Replacements in a minibinder against a Brassiceae GRF-type domain-containing protein

The binder covers a surface of short strands and loops on the target, a GRF-type domain-containing protein from Brassiceae. Aromatic side chains line much of this surface, with polar loops on either side and an arginine from a nearby helix at its edge.

Target sequence: MDLSSGSSRNSRNRGYGNRKMCACQLPAKIFTAWTDKNPGRRFYGCELYKEGGNDHCSYFAWFDEEEVKGWAKRALIQARDEIREKKKRINELTASINELTATVNELRMELEQKKVEKPGSREMVVYR

The starting design is a helical minibinder of 63 residues: MTEDEFLERFRARFRRQVPGASDDDIEEAAIETQAAQSGREEPDYTEAGVRRAVEFVLRARRQ

The predicted pose of the binder on its target:
């Protein structure tokens, strides 16, 4: 083992205390799985993996040793799916608001341009 | 695509590129990819995104 793990310190620290160390020599972080097979099940992983960088290790160990089963598993999957649907709807509504805002701004600019082109037009008189 | 569709395509591609991967190996890779994508402001749920995700996980395992 090259640089990342080859010391008795790793052996001495296995299962000791609350800290697990990934091969990157960083404290492993706790993440939560949301797959259909393991919804809500926590695991240790490399902190660099979450940041999306190219330099991470493949450390993986379950924090929760037992799978979620039965009604609790079904409830977690249902809650996950409902949250996903609500987020999707929020995104759709946000996009619609942005489009309408842009349209309103374009119309405001057109009205202001028509005031410049035809000052004092009766068709362009707004209640001031 | 949906996150579920993304993960299923990820699993299929991972299985093709890692012959003999166990179901546990595939599940762990899918979990790692799901965690990486869920933290992004704009998850990359595309066919190219599937390819990049598989490459990313495989790079980590070669180290």
């Amino acid at each position: 083992m090259d640089l990342s793990s080859g010391s008795s310190r790793n052996s001495r620290n296995r299962g000791y205390g609350n800290r697990k160390m990934c091969a990157c020599q960083l404290p492993a972080k706790i993440f939560t799985a949301w797959t259909d097979k393991n919804p809500g099940r926590r695991f240790y992983g490399c902190e660099l993996y979450k940041e999306g960088g190219n330099d991470h290790c493949s450390y993986f160990a379950w924090f929760d040793e037992e799978e979620v089963k039965g009604w609790a598993k079904r409830a977690l999957i249902q809650a996950r799916d409902e949250i996903r649907e609500k987020k999707k709807r929020i995104n759709e509504l946000t996009a619609s608001i942005n489009e309408l805002t842009a349209t309103v701004n374009e119309l405001r600019m057109e009205l202001e341009q028509k005031k410049v082109e035809k000052p004092g037009s009766r068709e362009m008189v707004v209640y001031r | 695509m949906t996150e579920d569709e993304f993960l299923e395509r990820f699993r299929a591609r991972f299985r093709r590129q890692v012959p003999g991967a166990s179901d546990d190996d595939i599940e762990e890779a899918a979990i790692e990819t799901q965690a990486a994508q869920s933290g992004r402001e704009e998850p990359d749920y595309t066919e190219a995104g599937v390819r990049r995700a598989v490459e990313f996980v495989l790079r980590a395992r070669r180290q």

Every structure and every judgement about binding here comes from computation, and none from measurement. The binder's second helix initially lies across the target's strands, its third helix meets the loop running through target Y49 and H56, and its first helix reaches target R84. Each step makes one replacement in the best design so far and is compared with that design.

The first step is A60R, in the binder's third helix, where alanine rests against target H56 and C57. Predicted affinity falls sharply. The variant has no reliable placement on the target, so its contacts cannot be read. A long, charged side chain probably does not fit where a methyl group sits close to the loop. Alanine stays.

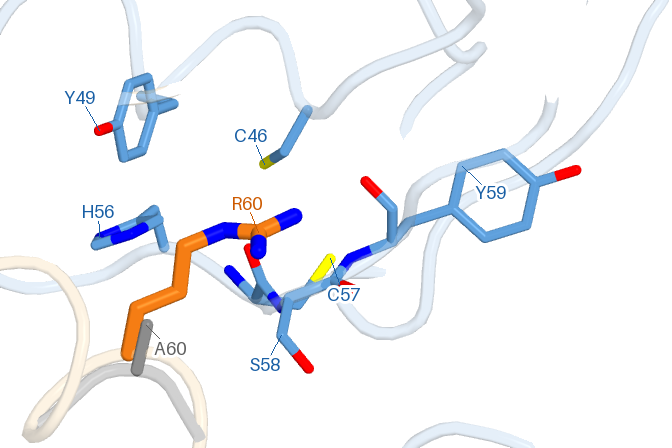
A60R overlaid on the earlier pose near target Y49, H56 and C57, with the old side chain gray, the new one orange and target residues blue. Here and below, any dashes link polar atoms that lie close in one sampled model; some don't hold up in repeat predictions, and the text doesn't count them.

Next is E27D, in the second helix. The binder's glutamate hydrogen bonds to target T35 and N38 and lies against T35 and K37. The result is a large fall in predicted affinity, with no dependable pose. Aspartate keeps the charge but is one methylene shorter, which suggests that the acid must also reach far enough to meet this loop. The replacement is dropped.

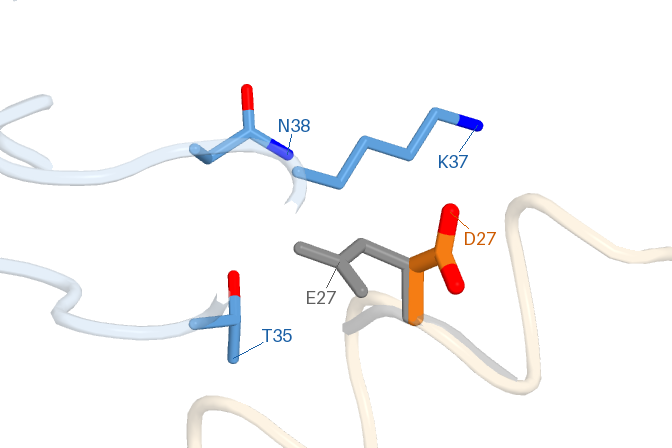
E27D overlaid on the earlier pose, beside target T35, K37 and N38.

E27Y replaces the same glutamate, the partner of target T35, K37 and N38. Predicted affinity again falls steeply, and the binding position is uncertain. Tyrosine has reach and a hydroxyl, but a bulky neutral ring is probably a poor substitute for a flexible acid beside a lysine. The starting design remains the best so far.

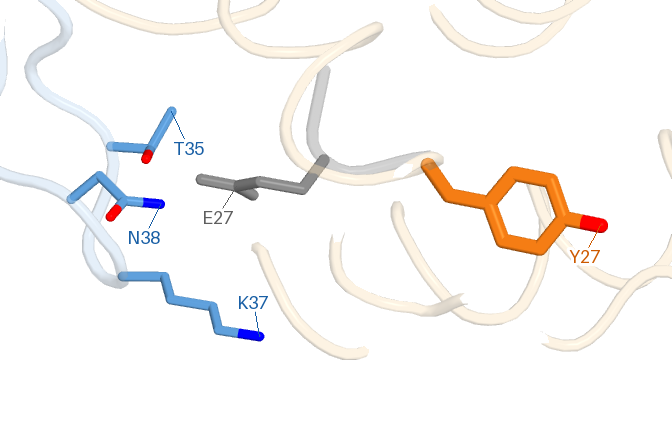
E27Y with target T35, K37 and N38.

E32M changes a second-helix glutamate that touches target Y49 and makes a hydrogen bond with it involving the backbone. Predicted affinity rises. Methionine gives up that bond, stays against Y49 and extends to target S58 and F60. Elsewhere, binder F56 gains a backbone hydrogen bond with target H56, and binder A60 meets Y49. A flexible nonpolar chain likely suits the space between aromatic rings better than a charge does. E32M is carried forward.

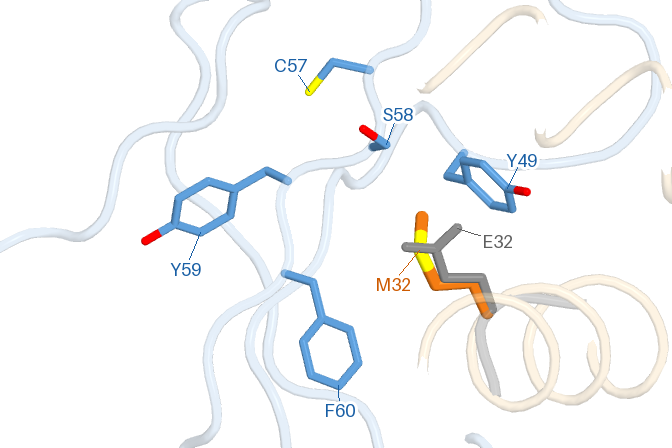
E32M among target Y49, S58 and F60.

In the first helix, E3R replaces a glutamate that forms a salt bridge with target R84. Predicted affinity falls a long way, and no trustworthy pose emerges. Reversing the charge would turn an attraction into a repulsion between arginines, a plausible cause even at the edge of the interface. E3 is retained.

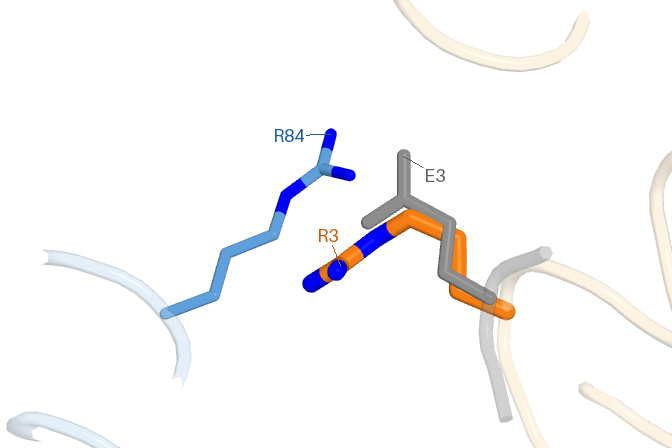
E3R beside target R84.

I31L alters the middle of the second helix, where isoleucine nestles among target A33, F43, F60 and W62. This time predicted affinity falls plainly. Leucine touches the same residues, and binder A35 gains contact with target F31. However, binder Q34 loses its hydrogen bond to the backbone of target T35, and the third-helix contacts that came with E32M disappear. Leucine branches farther from the backbone than isoleucine, which may seat the helix differently. Isoleucine stays.

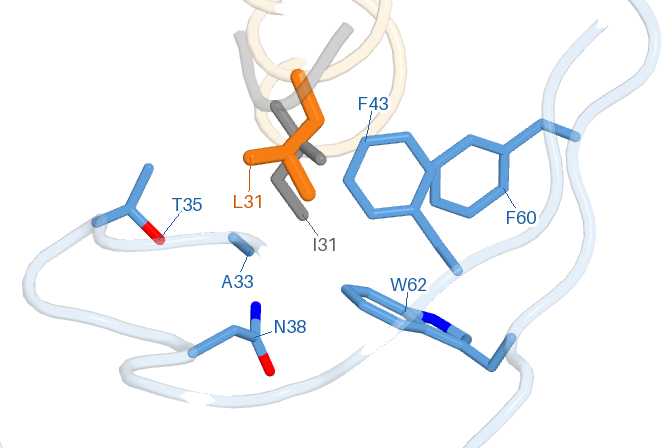
I31L among target A33, F43, F60 and W62.

A35H enlarges a second-helix alanine that only grazes target F43. Predicted affinity rises with this replacement. The histidine lies against target F31 and F43, and binder M32 now meets F43 as well. In exchange, M32 leaves target S58, binder F56 loses its backbone bond with target H56, and binder A60 leaves target Y49. The ring appears to cover aromatic surface that alanine leaves open, outweighing those losses. The best design so far now carries E32M/A35H.

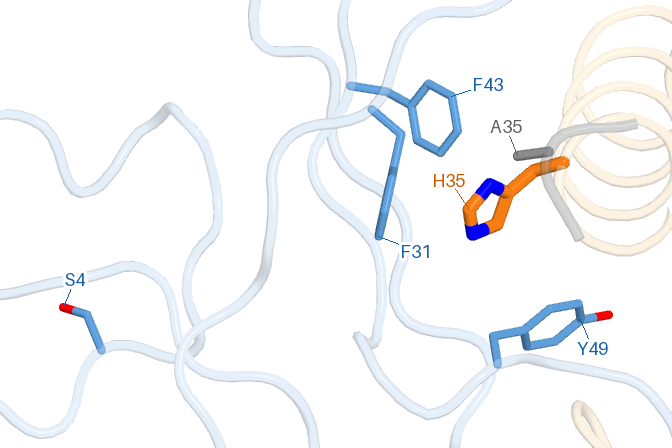
A35H near target F31, F43 and Y49.

The next step, Q34S, shortens a binder glutamine that hydrogen bonds to the backbone of target W34 and T35 and rests against W34. There is a clear fall in predicted affinity. Serine makes no lasting contact with the target, and binder H35 loses target F43. Although polar, serine is probably too short to do the work of the long amide, and it is not kept.

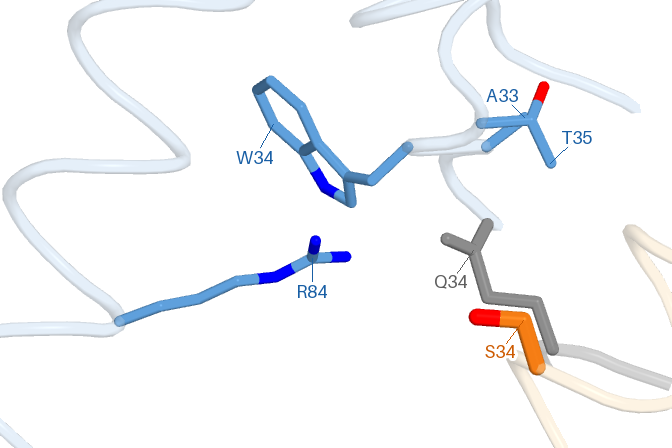
Q34S near target A33, W34 and T35.

F56Y adds a hydroxyl to a third-helix ring that lies against target Y49 and H56. Predicted affinity is about unchanged. Tyrosine keeps both partners, and binder A60 picks up target C57. The shared ring seems to be what matters, with the hydroxyl tolerated but adding little. The design keeps phenylalanine.

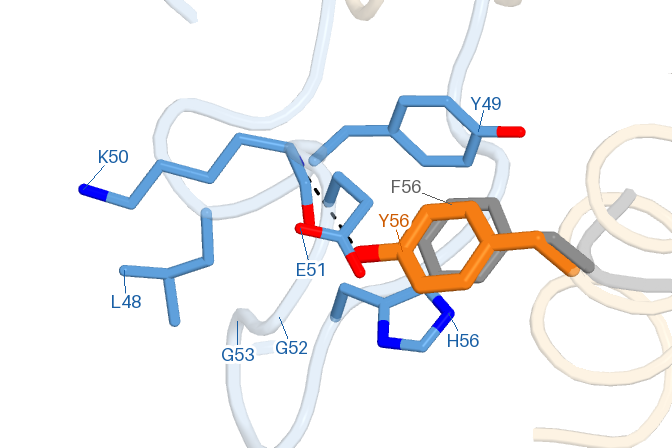
F56Y beside target Y49 and H56.

Q34I puts a branched nonpolar residue in place of the glutamine bonded to the backbone of target W34 and T35. Predicted affinity falls. Isoleucine finds no steady partner, and the binder shifts. Binder M32 and H35 both leave target F43; H35 instead touches target Y49 and bonds to the backbone of C46, while binder A36 meets target K50. Serine and isoleucine both lack glutamine's long polar reach, so its backbone bonds likely help hold the helix in place. Q34 stays.

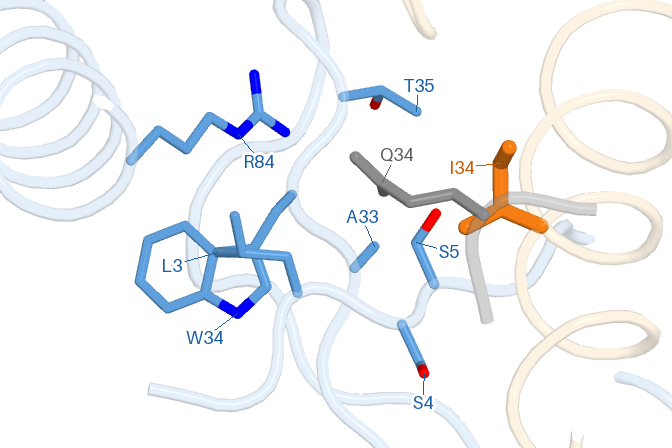
Q34I near target A33, W34 and T35.

In the loop after the binder's second helix, R40T removes an arginine that forms a salt bridge with target E51. Predicted affinity holds roughly level. Threonine has no persistent target contact, while binder A60 regains target Y49. This salt bridge may be worth little because water competes for charges on flexible loops. The replacement is not adopted.

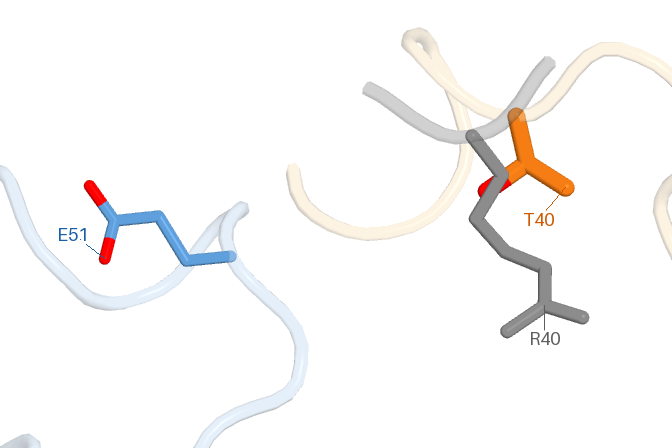
R40T with target E51.

R52K exchanges one basic residue for another at a third-helix position with no steady target contact. Little changes in predicted affinity. Lysine also stays clear of the target, and binder A60 again touches target Y49. A conservative change outside the contact surface would be expected to matter little, and R52 remains.

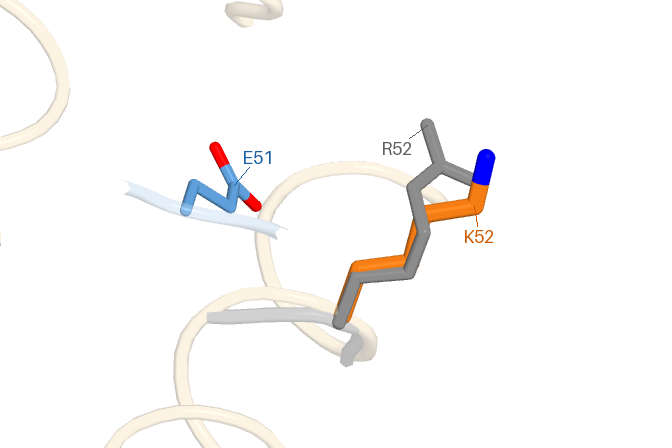
R52K with target E51.

E28Y replaces a second-helix glutamate that lies against target F60. Predicted affinity falls heavily. Yet tyrosine touches both target F60 and W62, and binder I31 gains target T35, although binder H35 loses target F43. These contacts do not explain so large a fall. The lost charge or the added bulk could be responsible, and E28 is kept.

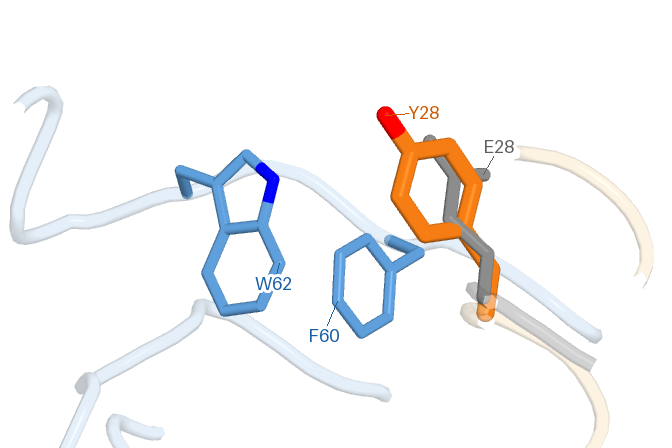
E28Y beside target F60 and W62.

E27N puts a short amide in place of the binder glutamate that bonds to target T35 and N38 and touches K37. A large fall in predicted affinity follows, without a credible pose. Asparagine can form hydrogen bonds but is both shorter and neutral. Taken with aspartate and tyrosine, this suggests that the site needs length and a carboxylate together. E27 stays.

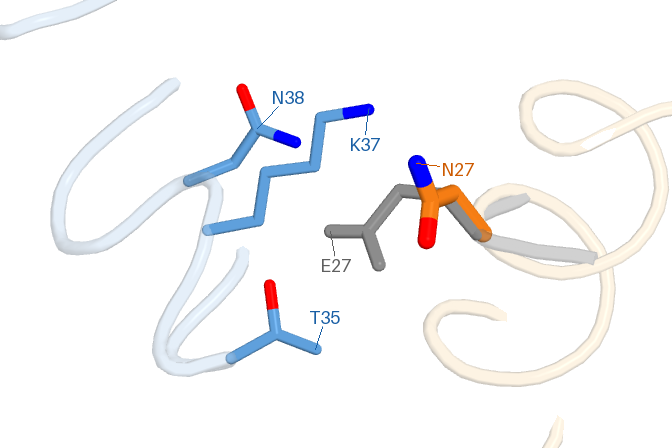
E27N overlaid on the earlier pose, beside target T35, K37 and N38.

I31L is tried again, now with binder H35 present, replacing the isoleucine set among target A33, F43, F60 and W62. Here predicted affinity falls sharply. Leucine keeps those neighbors and adds target T35, but binder Q34 loses its bond to the backbone of target W34, and binder M32 loses target F43. Binder D4 also moves away from the like-charged target D36, with no evident net benefit. In both backgrounds leucine costs Q34 a backbone bond, which supports the idea that shape at position 31 sets how the helix sits. Isoleucine is retained.

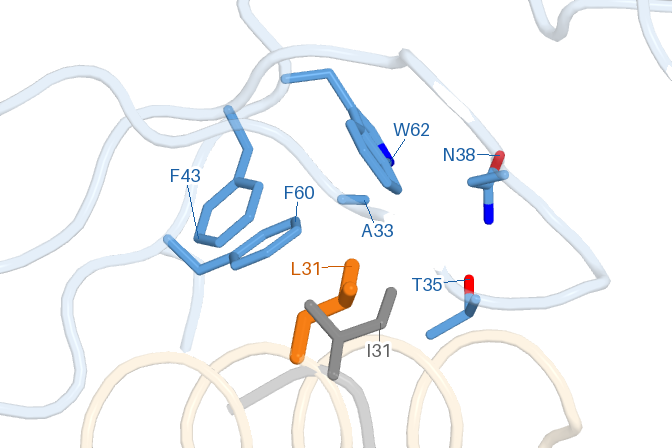
I31L among target A33, T35, F43, F60 and W62.

V57M lengthens a third-helix valine that only brushes target Y49. Predicted affinity rises. Methionine settles against Y49, and earlier contacts return: binder M32 with target S58, binder A60 with Y49, and the backbone bond between binder F56 and target H56. Binder M32 and H35 lose target F43. The longer nonpolar chain probably fills a gap beside the tyrosine and draws this side of the interface together. V57M is kept.

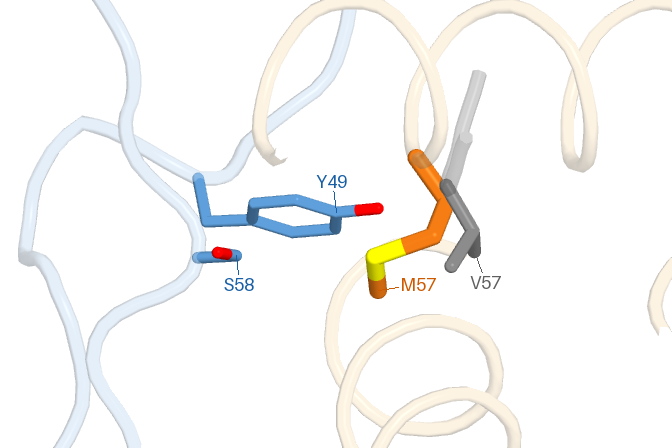
V57M near target Y49 and S58.

The best design overall carries E32M/A35H/V57M. Its predicted affinity is far above that of the start, and its interface is modelled with confidence. Its sequence is: MTEDEFLERFRARFRRQVPGASDDDIEEAAIMTQHAQSGREEPDYTEAGVRRAVEFMLRARRQ

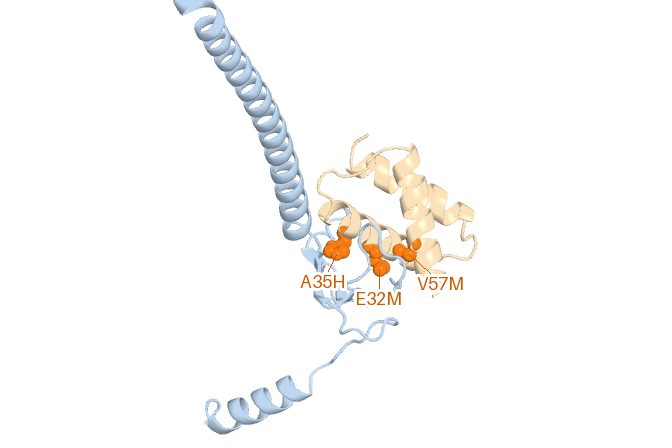
The final complex, with the target pale blue, the binder pale orange and the side chains that differ from the start as orange spheres.

For this target, the predictions favor a nonpolar center held by well-placed polar groups. At the center, they favor isoleucine at binder position 31 against target A33, F43, F60 and W62, methionines at 32 and 57 around target Y49, and histidine at 35 against target F31. Either phenylalanine or tyrosine serves at binder position 56, and alanine suits the close approach at 60. Around this center, they favor glutamate at binder position 27 for target T35 and N38, glutamine at 34 for the backbone of target W34 and T35, and glutamate at 3 facing target R84. Binder positions 40 and 52 tolerate the replacements tried.

The predictions argue against shortening or neutralizing binder E27, removing the amide of Q34, and placing arginine at 3 or 60, leucine at 31 or tyrosine at 28. Added contact alone is a poor guide: the computed gains come from replacements that reach the target's aromatic surface while leaving the hydrogen bonds of binder E27 and Q34 intact.